User: What does the starting design look like, and how does it sit on its target?

Target, a YhcH/YjgK/YiaL family protein from Fusobacterium: MIYGEIKDLNQYKGISKNLDKAIEYILSGEYKKGTPGKNIIDGDNLYFNYPSCAMTKEIRDGFFEGHKKYIDIHIVISGEENLGYTPRSEVTIKQKYDSEGDCELYDGALKNIFHVTEDRFVMFFPDEPHMALLKVGEIKEITKVIFKVLV

Starting minibinder: MIELLERILRPYEKQLEVLLKPLNAADFRFNNYNSEKSQREYQKAFNAYKPVFDEYAPYKKMYKRELRKAQ

Modelled complex:
Amino acid sequence: MIYGEIKDLNQYKGISKNLDKAIEYILSGEYKKGTPGKNIIDGDNLYFNYPSCAMTKEIRDGFFEGHKKYIDIHIVISGEENLGYTPRSEVTIKQKYDSEGDCELYDGALKNIFHVTEDRFVMFFPDEPHMALLKVGEIKEITKVIFKVLV
Amino acid sequence: MIELLERILRPYEKQLEVLLKPLNAADFRFNNYNSEKSQREYQKAFNAYKPVFDEYAPYKKMYKRELRKAQ
């Protein structure tokens, strides 16, 4: 997993072509012009999901998920959230991988918390268990996008 | 005041627990399956959850403040 500031995303070029495209798109700021729903940048290779609205939640209401086909990049447009991360070796499978949704669910303890603001990002690679939409202080409505980058 | 706020909050907390389940399920489906149906389900669940949360939140904030005073 990678956690950092959006302005520094160029440091992570060179991992894959699709990730390079995602980094260039994010740095351009064009995601801020996205519309609710699925926003396609390069077919199935690169898109982002834009919920029309999102509520943060208590840790106890969160769930661990992971992916096998796509890299997730979480970016906040307005507000803030916490995201949780726990290494794959420290969780157990709750729901087996479903290739239709590219998703697997896990049970585990929350080990690490990352504060994502409008200036920060968090990136999860395949097999990296994560929990999204955790509150920062109070439960609040936020605006965020989730980039999906085909490995 | 603490007891009064607890009585006000209890029905909201029960209602929000019920409304949160479909909201979480729709959020999961939207982010992983991303169909027009999942988008409508998410919006419907959000529209049911948000007004109740907005009524609840001021009372919860007041309750937390009263608990801190009693420490």
């Amino acid at each position: 997993m990678i956690y950092g500031e959006i302005k520094d995303l160029n440091q992570y070029k060179g991992i894959s072509k699709n990730l390079d495209k995602a980094i260039e798109y994010i740095l351009s700021g064009e995601y801020k012009k996205g519309t609710p729903g699925k926003n396609i940048i390069d077919g199935d290779n690169l898109y982002f999901n834009y919920p029309s609205c999102a509520m943060t939640k208590e840790i106890r209401d969160g769930f661990f998920e992971g992916h096998k086909k796509y890299i997730d990049i979480h970016i906040v447009i307005s507000g803030e959230e916490n995201l949780g991360y726990t290494p794959r070796s420290e969780v157990t499978i709750k729901q087996k991988y479903d290739s239709e949704g590219d998703c697997e669910l896990y049970d585990g303890a929350l080990k690490n918390i990352f504060h994502v603001t409008e200036d920060r990002f968090v990136m999860f690679f395949p097999d990296e268990p994560h929990m999204a939409l955790l509150k920062v202080g109070e439960i609040k409505e936020i605006t965020k996008v989730i980039f999906k980058v085909l490995v | 005041m603490i007891e009064l706020l607890e009585r006000i909050l209890r029905p909201y907390e029960k209602q929000l627990e019920v409304l949160l389940k479909p909201l979480n399920a729709a959020d999961f489906r939207f982010n992983n399956y991303n169909s027009e149906k999942s988008q409508r389900e998410y919006q419907k669940a959000f529209n049911a959850y948000k007004p109740v949360f907005d009524e609840y939140a001021p009372y919860k904030k007041m309750y937390k403040r009263e608990l801190r005073k009693a420490q």

Expert: All structures and binding effects here are computed, with none measured. The 71-residue binder uses two helices and the loop between them. On helix 1, F28 rests against the target's F63, C103 and L105, while F30 lies against G37, N49, Y50 and P51. In the loop, Y33 hydrogen-bonds to target D98. Helix 2 lines up F46, Y49, K50 and F53 around target M55.

User: What does N31→H do to the binder?

Expert: It is predicted to impair binding. N31, on helix 1, makes a backbone hydrogen bond to target N49, whereas histidine packs against target I146. Binder D27 and Y42 gain contacts, but binder N24 loses its hydrogen bonds to target K57 and D61. The bulkier ring may shift how the helix sits. The starting design remains the reference.

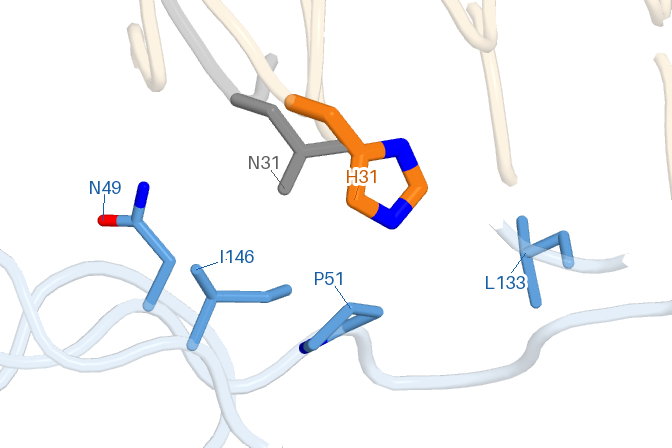
N31→H near target N49, P51, L133 and I146, with the old side chain gray, the new one orange and target residues blue. These views use one predicted model apiece and draw its polar contacts as dashes; the text counts only contacts that most of the models share.

User: And F53→M, on helix 2?

Expert: This variant is predicted to bind more weakly. Phenylalanine covers both M55 and I139 of the target, while methionine keeps only I139. A flexible chain probably covers this hydrophobic patch less well than a flat ring.

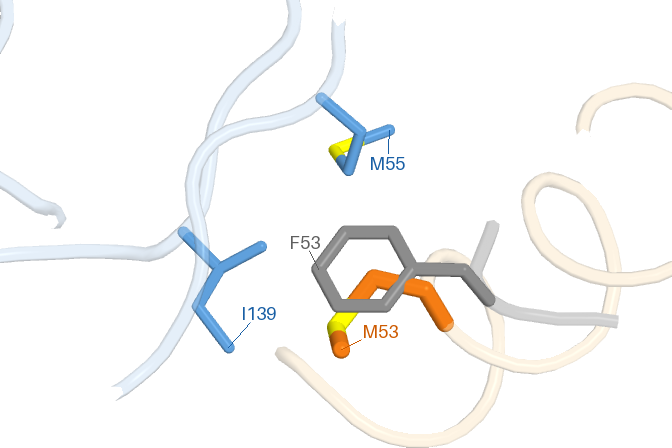
F53→M beside target M55 and I139.

User: What about N34→K in the loop?

Expert: The mutation is predicted to be severely damaging. N34 packs against target K38 and N49 and hydrogen-bonds to the latter. With lysine, no reliable bound arrangement emerges. A long, positive side chain beside target K38 could bring both crowding and repulsion.

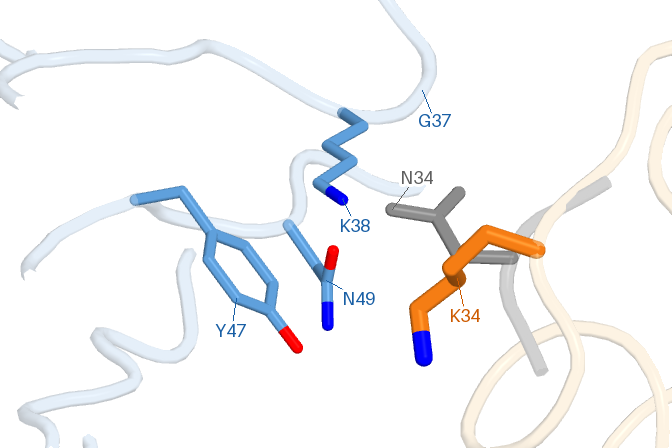
N34→K with target G37, K38, Y47 and N49.

User: How does Y63→W fare?

Expert: It is predicted to be tolerated, with essentially no change. Neither ring makes lasting contact with the target from this spot on helix 2, so the reference keeps tyrosine.

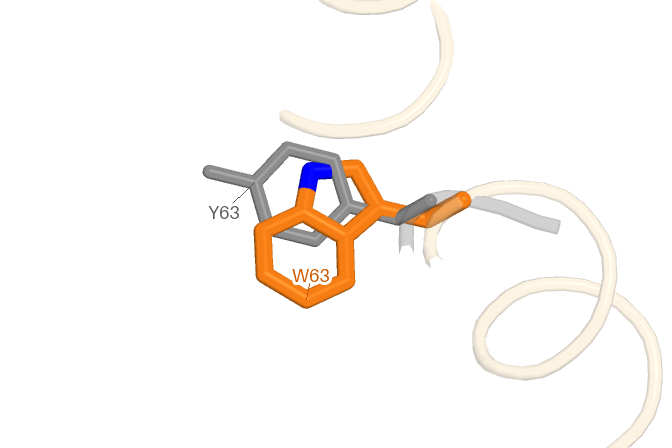
Y63→W, with no target residue near enough to draw.

User: What happens with F53→L?

Expert: Binding is predicted to be far weaker. The ring's contacts with target M55 and I139 give way to a complex that cannot be modelled with confidence. Together with the methionine variant, this suggests that being hydrophobic is not enough here, and that shape matters.

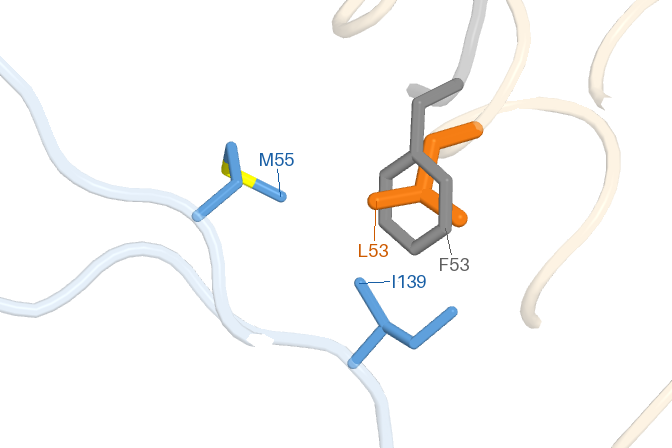
F53→L next to target M55 and I139.

User: And Q39→L?

Expert: This variant is predicted to bind more tightly. Q39, on helix 2, only grazes target G37 and K38, while leucine settles against P36 and G37. A nonpolar side chain likely suits the proline ring and the exposed glycine backbone. The gain comes even though binder Y42 stops packing on target C53 and binder Q43 loses its hydrogen bond to target S52. The new reference carries L39.

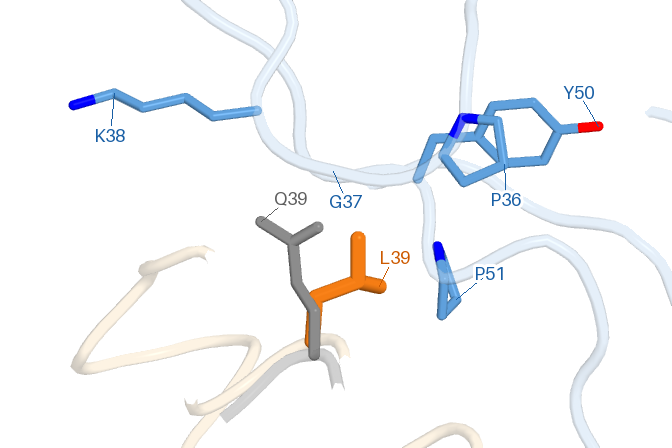
Q39→L among target P36, G37, K38, Y50 and P51.

User: What does N34→P do on that background?

Expert: It is predicted to improve binding. Proline gives up the hydrogen bond to target N49 but still packs against K38 and N49, while binder Y33 loses some packing on target D98. Compact and uncharged, unlike lysine, proline may fit the space and steady the loop. The reference now has both L39 and P34.

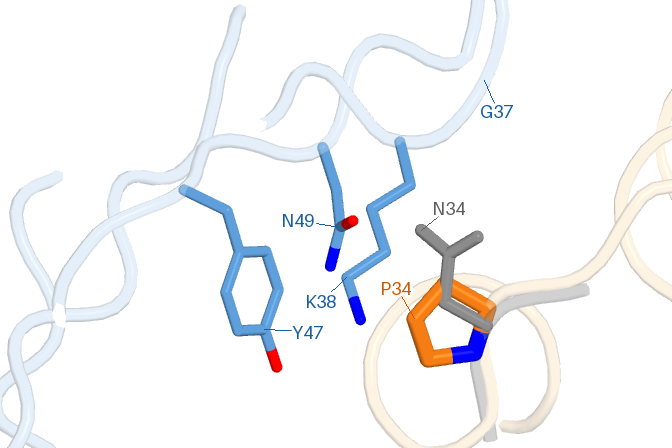
N34→P with target G37, K38, Y47 and N49.

User: How about Q43→N?

Expert: The mutation is predicted to be harmless, though no better. In the reference, Q43 on helix 2 just brushes target P36 and S52, and the shorter asparagine brushes only S52. Little seems to be at stake, and Q43 stays.

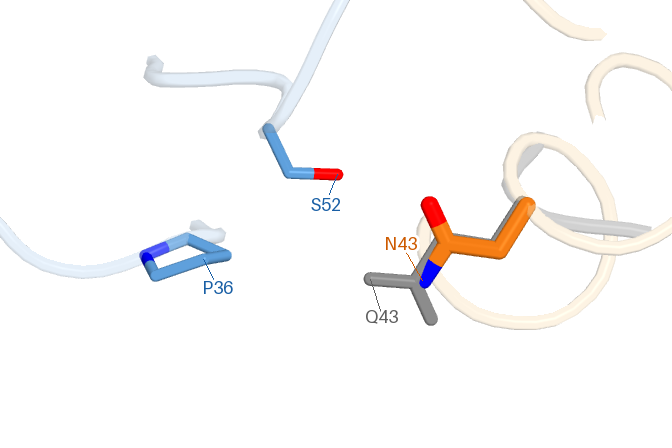
Q43→N near target P36 and S52.

User: What about K64→R?

Expert: Predicted binding is about the same. K64, late in helix 2, forms a salt bridge with target E138. Arginine loses it and sits near the like-charged K135 of the target. The contacts do not explain why this costs so little, though exposed salt bridges often contribute only modestly. The reference keeps lysine.

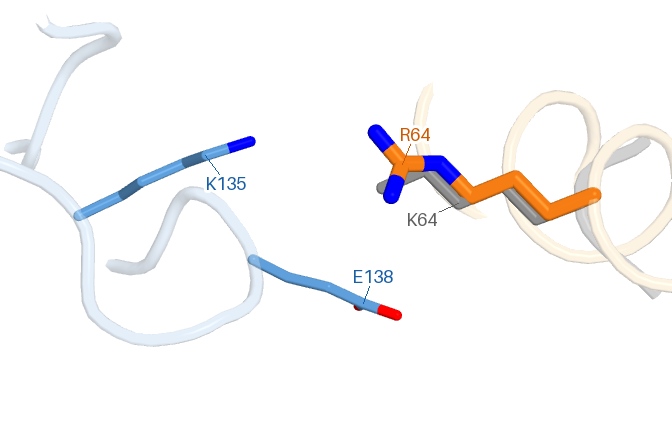
K64→R with target K135 and E138.

User: And N24→K, on helix 1?

Expert: It is predicted to be very harmful. N24 hydrogen-bonds to target K57 and the backbone of D61, and the lysine variant has no dependable placement on the target. Lysine cannot accept a hydrogen bond as an amide does, and its charge may be repelled by K57.

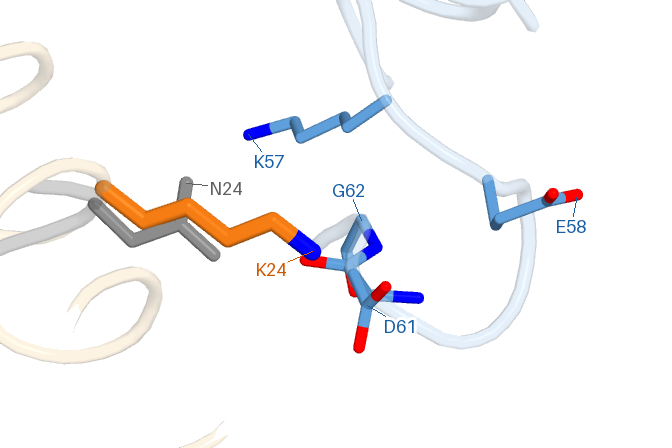
N24→K, laid onto the earlier design's pose, with target K57, E58, D61 and G62.

User: What does D27→N do?

Expert: No real change in binding is predicted. Both residues make only glancing contact with target L133 from helix 1, so the charge appears dispensable. The mutation is not carried forward.

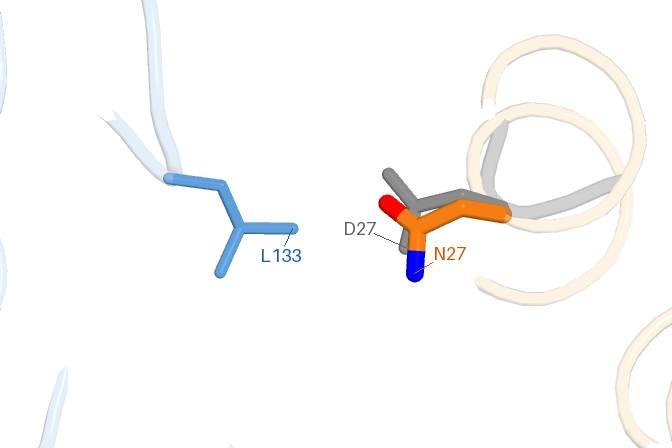
D27→N beside target L133.

User: How does R40→A turn out?

Expert: It is predicted to be tolerated, without a gain. Neither arginine nor alanine holds a contact with the target at this helix 2 position, and R40 stays.

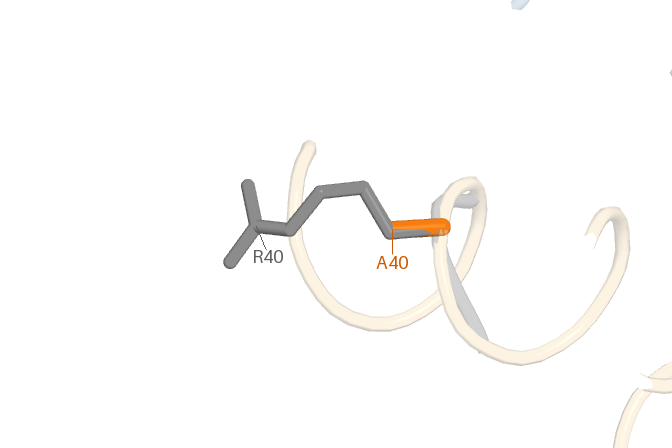
R40→A, with no target residue close enough to show.

User: And F30→Y?

Expert: The variant is predicted to bind more weakly. Tyrosine adds hydrogen bonds to the backbone of target G37 and Y50 and still packs on G37, Y50 and P51. However, it loses phenylalanine's contact with target N49, and binder L39 comes off target G37. The new bonds may not repay the cost of burying a hydroxyl and disturbing the packing.

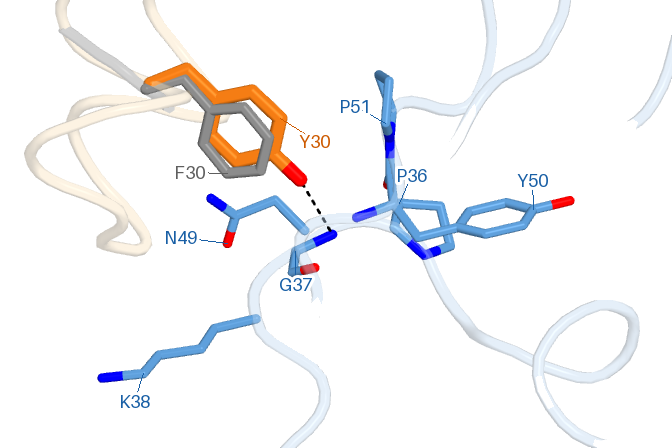
F30→Y among target P36, G37, K38, N49, Y50 and P51.

User: What about R65→E?

Expert: Reversing this charge is predicted to be harmless and to bring no benefit. Near the end of helix 2, neither side chain engages the target steadily. The reference is unchanged.

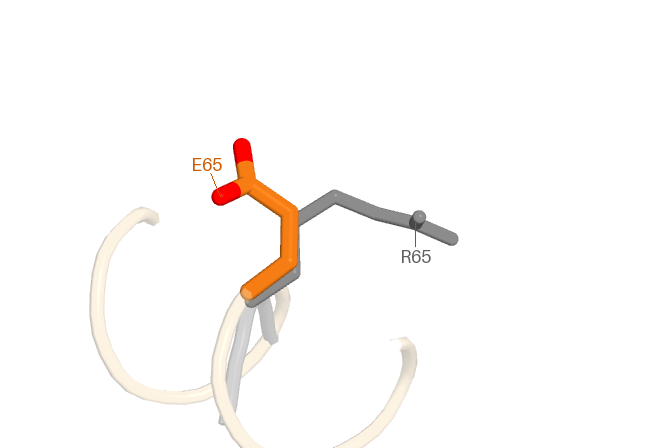
R65→E, with no target residue within drawing range.

User: What happens with N24→Y?

Expert: It is predicted to impair binding. Tyrosine packs on target K57 and D61 in place of asparagine's hydrogen bonds, and binder L20 loses contact with D61. As with lysine, a larger residue seems a poor substitute for the short amide.

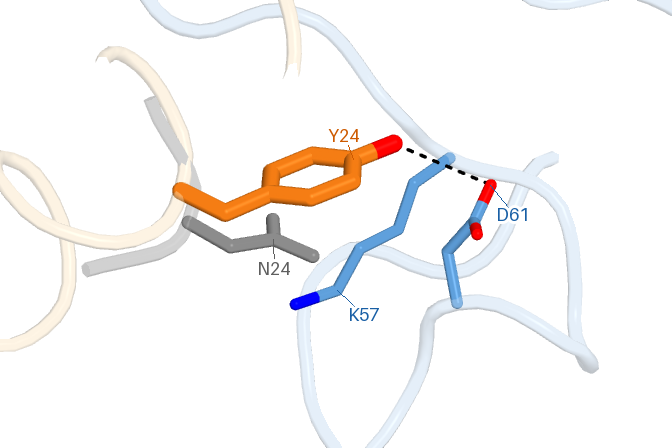
N24→Y against target K57 and D61.

User: And F53→W?

Expert: Predicted binding holds roughly level. Tryptophan spans target M55 and I139 just as phenylalanine does. Since methionine and leucine both fall short, an aromatic face appears to be what matters, with extra size adding nothing. F53 stays.

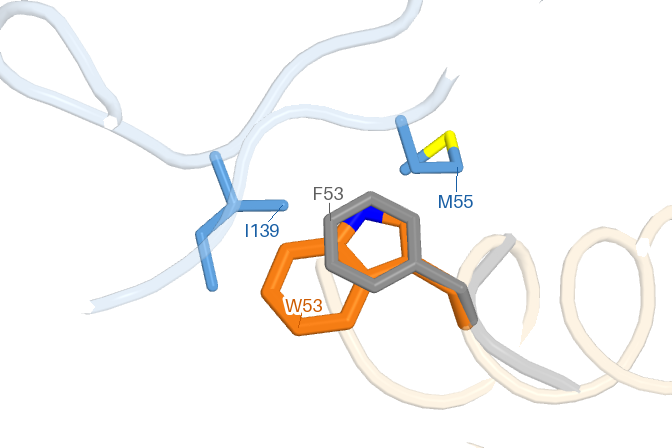
F53→W over target M55 and I139.

User: Which design comes out best overall?

Expert: The one carrying N34→P/Q39→L. It is predicted to bind far more tightly than the starting design, and its interface is modelled with confidence.

Final sequence: MIELLERILRPYEKQLEVLLKPLNAADFRFNNYPSEKSLREYQKAFNAYKPVFDEYAPYKKMYKRELRKAQ

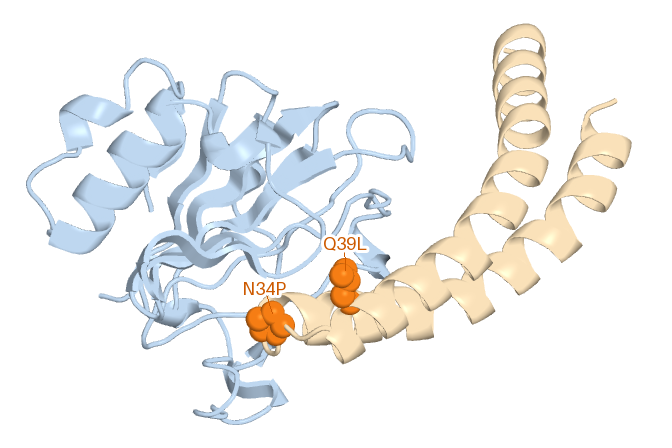
The whole final complex, with the target pale blue, the binder pale orange and the side chains changed by N34→P/Q39→L as orange spheres.

User: So what does this target want from a binder?

Expert: The predictions favor an aromatic ring at binder position 53, over target M55 and I139, and phenylalanine at 30, against target G37 and N49 through P51. They favor nonpolar leucine at 39, on target P36 and G37, and compact proline at 34, beside target K38 and N49. Asparagine is preferred at 31 and at 24, where it hydrogen-bonds to target K57 and D61.

Binder L20, F28, N32, Y33, Y42, F46, Y49 and K50 also form the modelled interface, though no variant tests them. The mutations at 27, 40, 43, 63, 64 and 65 make little predicted difference.

The predictions argue most strongly against lysine at 24 or 34, each beside a target lysine, and against leucine at 53. They also disfavor methionine at 53, histidine at 31 and tyrosine at 24 or 30.